# Mutating a minibinder against an HPr domain-containing protein

Target, an HPr domain-containing protein from Leptotrichiaceae: MVSKSLTFNGPQGMHARPAGALVKKAKEFESKIELVYNGNSFNAKAITKLLSAGIKSGAEITVTADGPDEEKALESVSEFISNIVD

Starting minibinder, 68 residues: PSILETLDNIGDAILMSLRNFVNGIKAEVRKKLGKGEAEKIVEKIEEEADEIAMSIYDTFEKIIKKLQ

Computed backbone of the complex, before any changes:
């Protein structure tokens, strides 16, 4: 399992557009991928979980990846999140 | 606002409404069955809702792309 902490900068928080795009990115990988926010873990492959997480612009989150492609998943998903502008 | 912005906002509203609807259903199930007994049912509800939500998201993305 690997992890990386970063700031979520989506200007309207984790709303439908960034959440859906993130789910599609996360589903490219076999690894289990979660976002950790305020001590709770949210499945990055489940759009309804991401929409319920309450992640706001400026939130500090940790991406975790655990599986056969965990390093590629972490790098790709973290880069994707860092580039969210929606 | 443009047609593309309007469709994006409509998609957002639909997915947020689905989330709120699903959260309401989960709350009623937990209330009626208690947390421990309810959780298998809640998990199934979440799985089905997630499949529906992703289908809706994909449909709006396709529509938006065709209008660009």
């Amino acid at each position: 399992m690997v992890s990386k902490s970063l700031t979520f900068n989506g200007p309207q928080g984790m709303h439908a557009r960034p959440a859906g795009a993130l789910v599609k990115k996360a589903k490219e990988f076999e690894s289990k991928i979660e976002l950790v926010y305020n001590g709770n873990s949210f499945n990055a492959k489940a759009i309804t979980k991401l929409l319920s997480a309450g992640i706001k612009s400026g939130a500090e989150i940790t991406v975790t990846a655990d599986g056969p492609d965990e390093e590629k998943a972490l790098e790709s998903v973290s880069e994707f999140i860092s580039n969210i502008v929606d | 606002p443009s047609i593309l912005e309007t469709l994006d906002n409509i998609g957002d509203a639909i997915l947020m409404s689905l989330r709120n609807f699903v959260n309401g259903i989960k709350a009623e199930v937990r209330k009626k069955l208690g947390k421990g007994e309810a959780e298998k049912i809640v998990e199934k509800i979440e799985e089905e809702a997630d499949e529906i939500a992703m289908s809706i998201y994909d449909t709006f993305e396709k529509i938006i792309k065709k209008l660009q």

The target site includes loop residues H15, K45 and A46, and helical residues A16, R17, G20, A21, V23, K24, I47, T48, K49, L51 and S52. The binder meets it with D8, D12, L15 and R19 on helix 1, and E46, D50, M54, Y57, D58 and E61 on helix 2.

Every structure and effect on binding here comes from computation, not experiment. Each trial mutates the current lead, the best binder so far, and is compared with it.

## Trial 1: I64→R

Is the interaction with the target likely to be reinforced by I64→R?

Yes, it is predicted to strengthen, and this variant becomes the current lead. On helix 2, I64 only grazes target R17, whereas arginine lies against it. Binder D50 also trades a hydrogen bond to the backbone of target I47 for one to T48. With positive charges now neighboring each other, the contacts do not fully explain the gain.

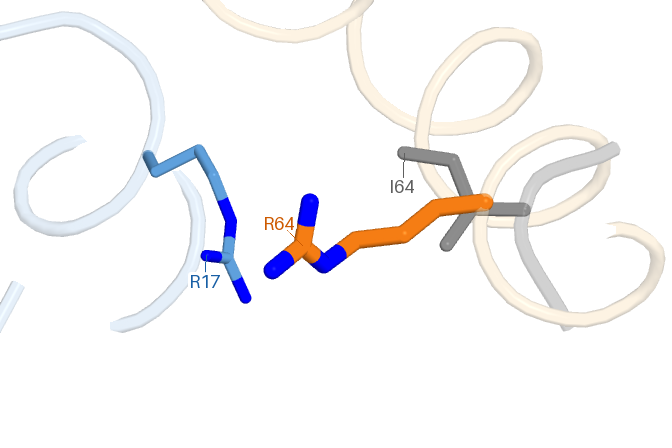
I64→R beside target R17, with the old side chain gray, the new one orange and the target blue. Here and below, any dashes link polar atoms that lie close in one sampled model; the text counts only contacts that most of the models share.

## Trial 2: D8→L

Does D8→L tend to improve or spoil binding?

It is predicted to do neither, so D8 stays. On helix 1, a salt bridge to target R17 gives way to leucine packing. Binder D12 gains contacts with target A16 and R17, while binder E61 and R64 lose theirs with R17, so the changes may cancel.

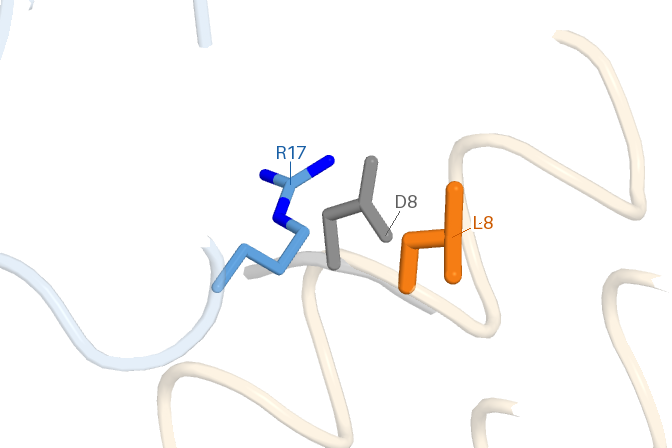
D8→L beside target R17.

## Trial 3: A13→S/D50→E/E61→M

Does the A13→S/D50→E/E61→M variant enhance binding?

No, modelled binding is about the same, and the current lead stands. Binder position 13 makes no lasting contact either way. E50, like aspartate, rests against target A46 and hydrogen-bonds to T48, while M61 replaces a salt bridge to target R17 with packing. The longer acid appears able to fill aspartate's role, although offsetting effects could be hidden.

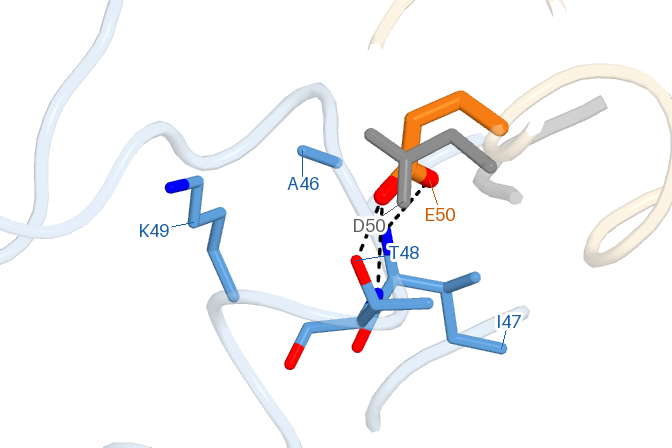
D50→E with target A46, I47, T48 and K49.

## Trial 4: A53→R

Is A53→R likely to reinforce the interaction?

No, it is predicted to undermine it severely, and A53 stays. This helix 2 alanine lightly touches target I47 and T48; with arginine, the binder cannot be placed reliably. There is probably too little room for a long, charged side chain.

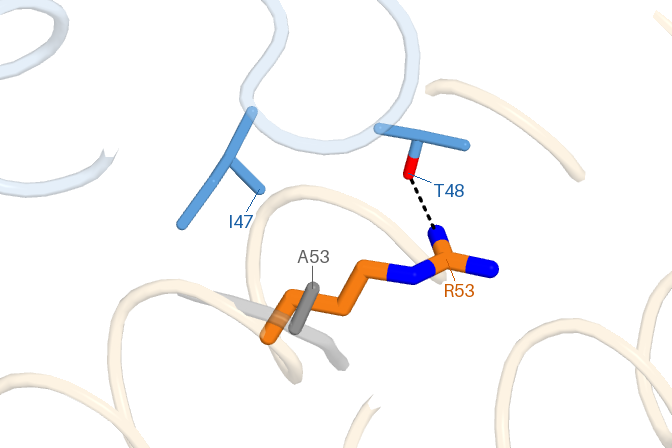
A53→R with target I47 and T48.

## Trial 5: D12→G

Would you expect D12→G to improve or spoil binding?

It spoils predicted binding and is dropped. From helix 1, D12 lies against target H15 and hydrogen-bonds to both it and the backbone of A16. Glycine merely brushes A16. Losing those bonds probably explains the decline, and glycine may also loosen the helix.

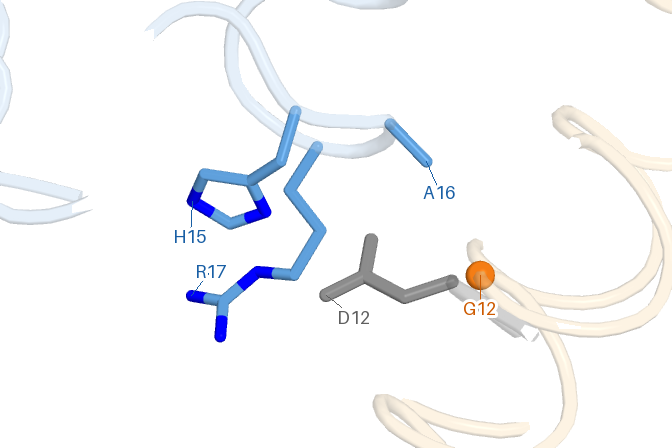
D12→G with target H15, A16 and R17.

## Trial 6: D12→L/N23→T/R64→W

Does D12→L/N23→T/R64→W enhance binding to the target?

No, computed binding falls sharply, and nothing is kept. Leucine cannot make D12's hydrogen bonds and only skims target A16 and L51. Binder T23 loses asparagine's hydrogen bond to target S52, while W64 still lies against target R17. The loss of D12 is a plausible contributor, given trial 5, but is not isolated here.

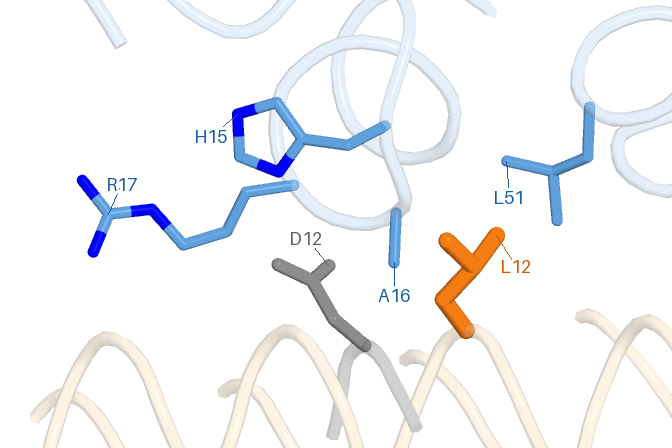
D12→L with target H15, A16, R17 and L51.

## Trial 7: A49→R/D58→L/R64→H

Is the interaction likely to be reinforced by A49→R/D58→L/R64→H?

Yes, it is predicted to strengthen, and all three helix 2 mutations enter the current lead. Binder R49 reaches target T48 with packing and a hydrogen bond, while L58 gives up a salt bridge to target K24. H64 stays against target R17 and hydrogen-bonds to it. Mostly neutral histidine may suit that positive neighbor better than arginine, but no single mutation can take the credit.

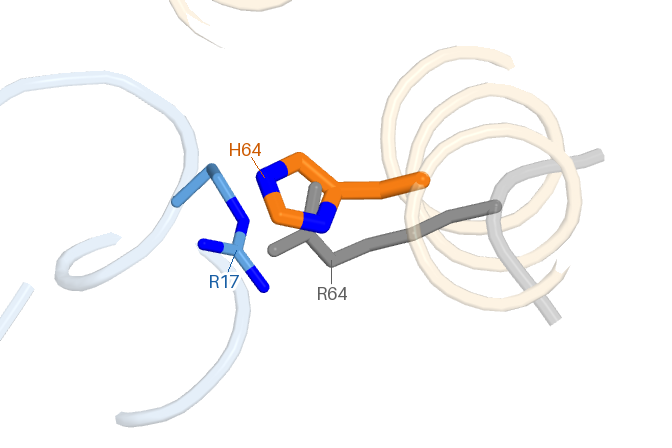
R64→H beside target R17.

## Trial 8: D8→E/D50→L/M54→F

Does D8→E/D50→L/M54→F tend to improve or spoil binding?

It spoils modelled binding badly and is set aside. In the current lead, D8 touches target R17, D50 hydrogen-bonds to target T48, and M54 nestles against target V23 and I47. The variant has no dependable bound arrangement. Lost polarity at 50 or a rigid ring at 54 could be responsible, but this trial cannot separate the mutations.

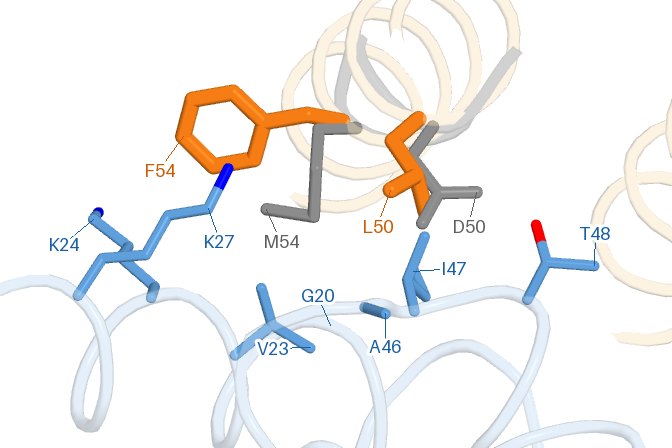
M54→F and D50→L, laid onto the earlier design's pose, near target V23, K24, A46, I47 and T48.

## Trial 9: D50→L

Does D50→L alone enhance binding?

No, it greatly reduces predicted binding, so D50 stays. Aspartate sits against target A46 and hydrogen-bonds to T48; with leucine, no convincing complex emerges. This spot, where a target loop enters a helix, probably needs a hydrogen-bonding partner. The mutation could by itself account for trial 8.

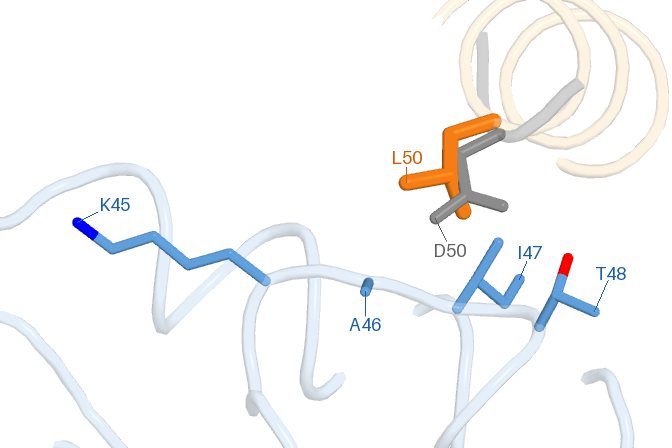
D50→L, laid onto the earlier design's pose, with target K45, A46, I47 and T48.

## Trial 10: L15→Y/R19→A/M54→Y

Is L15→Y/R19→A/M54→Y likely to reinforce the interaction?

No, the computed interaction is far weaker, and the current lead stands. Binder Y15 keeps leucine's contacts with target A16 and L51, but A19 loses arginine's hold on target T48 and S52. Y54 touches target V23, K24 and K27, leaving I47, and binder D12 loses contact with target H15. The larger rings may disturb the fit, though the blame cannot be apportioned.

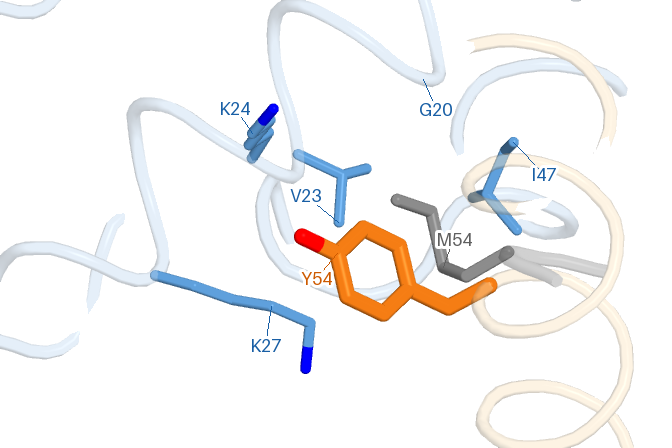
M54→Y with target G20, V23, K24, K27 and I47.

## Trial 11: D12→H/E61→W/H64→E

Would D12→H/E61→W/H64→E tend to improve or spoil binding?

It is predicted to spoil it severely, and none of the mutations is kept. They replace the binder's hydrogen-bonding partner for target H15 and A16, along with its salt-bridging E61 and hydrogen-bonding H64 at target R17. The variant cannot be positioned with confidence, perhaps because neighboring polar contacts are disrupted together.

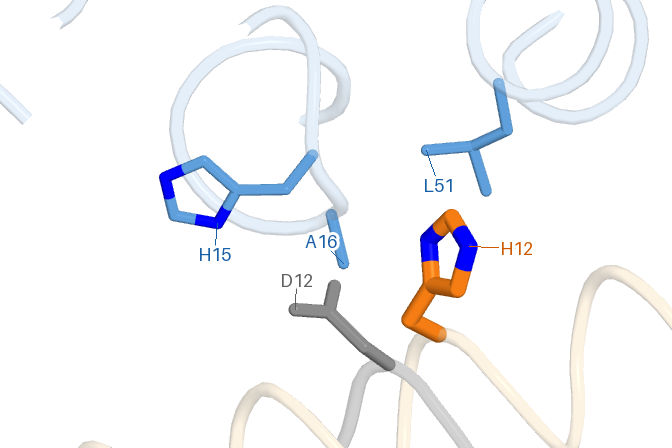
D12→H with target H15, A16 and L51.

## Trial 12: R19→I

Does the R19→I variant enhance binding?

Yes, it enhances predicted binding and becomes the current lead. On helix 1, arginine touches target T48 and hydrogen-bonds to S52; isoleucine instead settles against T48 and L51. Binder Y57 also gains packing with target K24 and I47. A branched hydrocarbon probably matches the target's leucine and threonine methyl groups better than a charged side chain does.

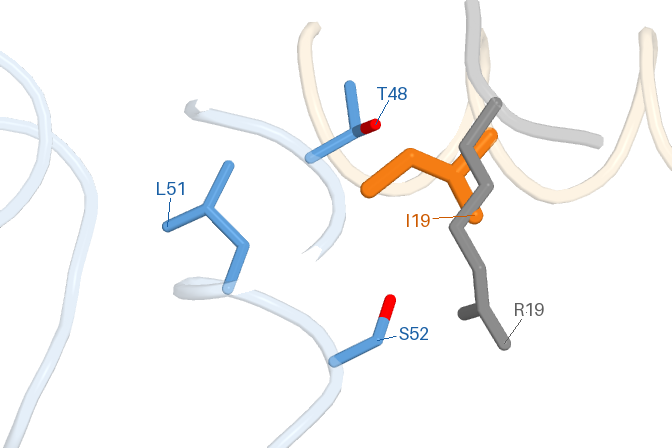
R19→I with target T48, L51 and S52.

## Trial 13: R49→A

Is the interaction likely to be reinforced by R49→A?

Yes, it is predicted to strengthen, and alanine returns to the current lead. Binder R49 hydrogen-bonds to target T48 but sits near the positive target K49. Alanine hardly reaches T48, while binder D50 gains a bond to that residue's backbone. Relief of repulsion or crowding may outweigh the lost contact, although binder K26 now approaches target K49.

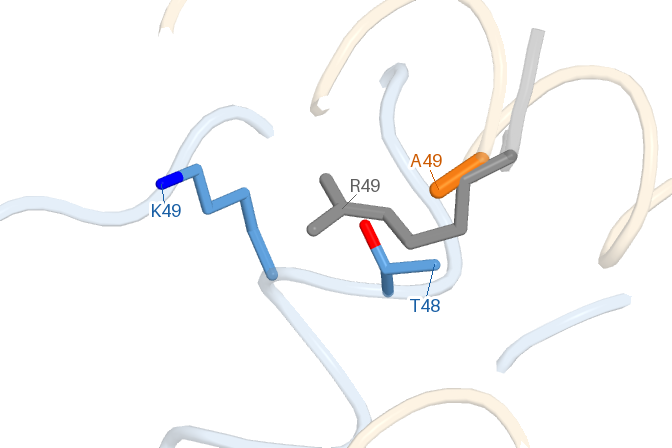
R49→A with target T48 and K49.

## Trial 14: H64→S

Does H64→S tend to improve or spoil binding?

It seems to do neither in the prediction, so H64 stays. Serine gives up histidine's hydrogen bond and most of its contact with target R17. Meanwhile, binder D8 forms a salt bridge with R17, and binder E61 switches its bridge to target K24. This rearrangement may compensate.

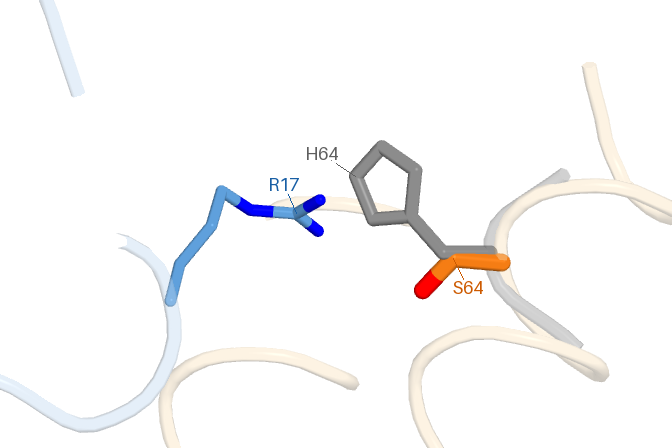
H64→S beside target R17.

## Trial 15: L15→V/D50→R/H64→Q

Does L15→V/D50→R/H64→Q enhance binding?

No, expected binding drops steeply, and the variant is discarded. No reliable complex shows what replaces L15's packing against target A16 and L51, D50's bonds to target I47 and T48, or H64's bond to target R17. A long, positive arginine probably substitutes poorly for aspartate's hydrogen-bond acceptors, but the other mutations may contribute.

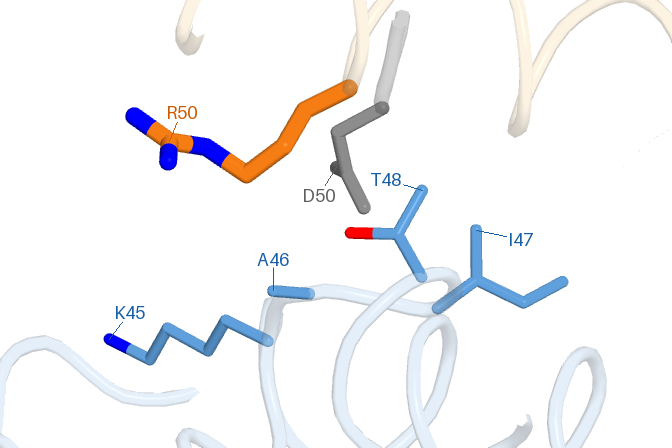
D50→R with target K45, A46, I47 and T48.

## Trial 16: D50→T

Is D50→T likely to reinforce the interaction?

No, the modelled interaction is left much as it is, and D50 stays. Threonine loses the bonds to the backbone of target I47 and T48, yet still touches A46 and hydrogen-bonds to T48. Set beside leucine's result, this suggests that hydrogen bonding matters more here than negative charge.

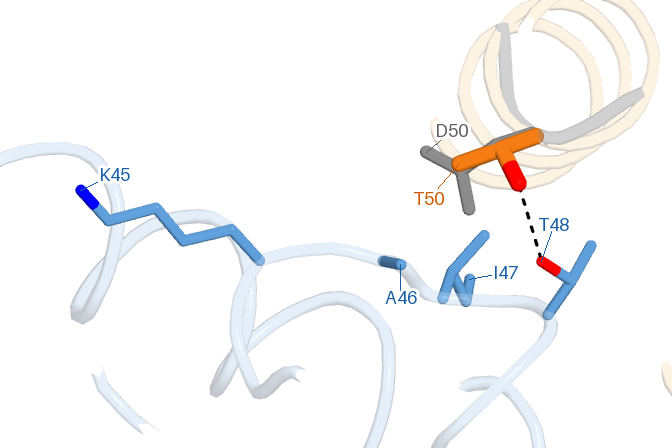
D50→T with target K45, A46, I47 and T48.

## Trial 17: I19→K

Would you expect I19→K to improve or spoil binding?

It spoils computed binding, so I19 stays. Lysine leaves target T48 and L51 and rests against S52 instead. As with arginine, a long, charged side chain appears less suited to this patch than a compact hydrophobic one.

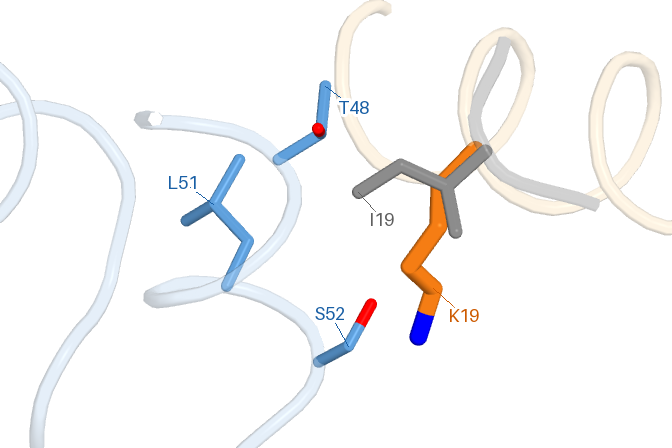
I19→K with target T48, L51 and S52.

## What this target wants from a binder

The best design comes from trial 13 and carries R19→I/D58→L/I64→H. It has a confidently modelled interface and is predicted to bind far better than the start.

Its sequence: PSILETLDNIGDAILMSLINFVNGIKAEVRKKLGKGEAEKIVEKIEEEADEIAMSIYLTFEKIHKKLQ

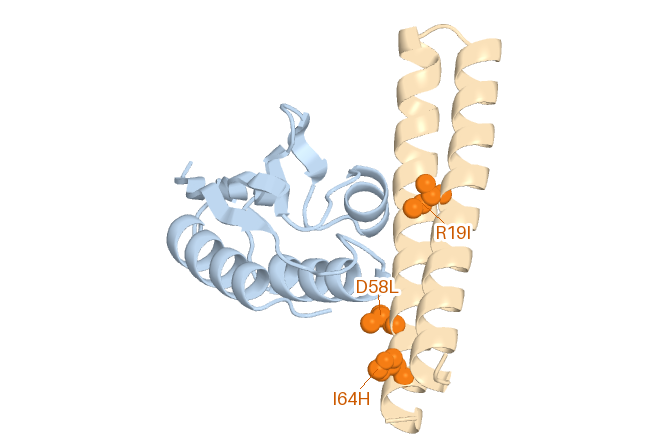
The final complex, with the target pale blue, the binder pale orange and side chains that differ from the start as orange spheres.

The predictions favor polar anchors at binder positions 12 and 50: aspartate at 12 for target H15 and the A16 backbone, and a hydrogen-bond acceptor at 50 for target T48. Aspartate or threonine serves at 50, and possibly glutamate.

They also favor hydrophobic isoleucine at 19, against target T48 and L51, and alanine over arginine at 49 and 53. Binder L15, M54, Y57 and L58 supply further packing, though none is tested alone. Around target R17 there is more freedom: binder position 8 tolerates leucine, and 64 accepts histidine or serine.

The predictions argue against removing D12's hydrogen bonds, placing leucine at 50, or putting long, positive side chains at 19, 49, 53 and probably 50.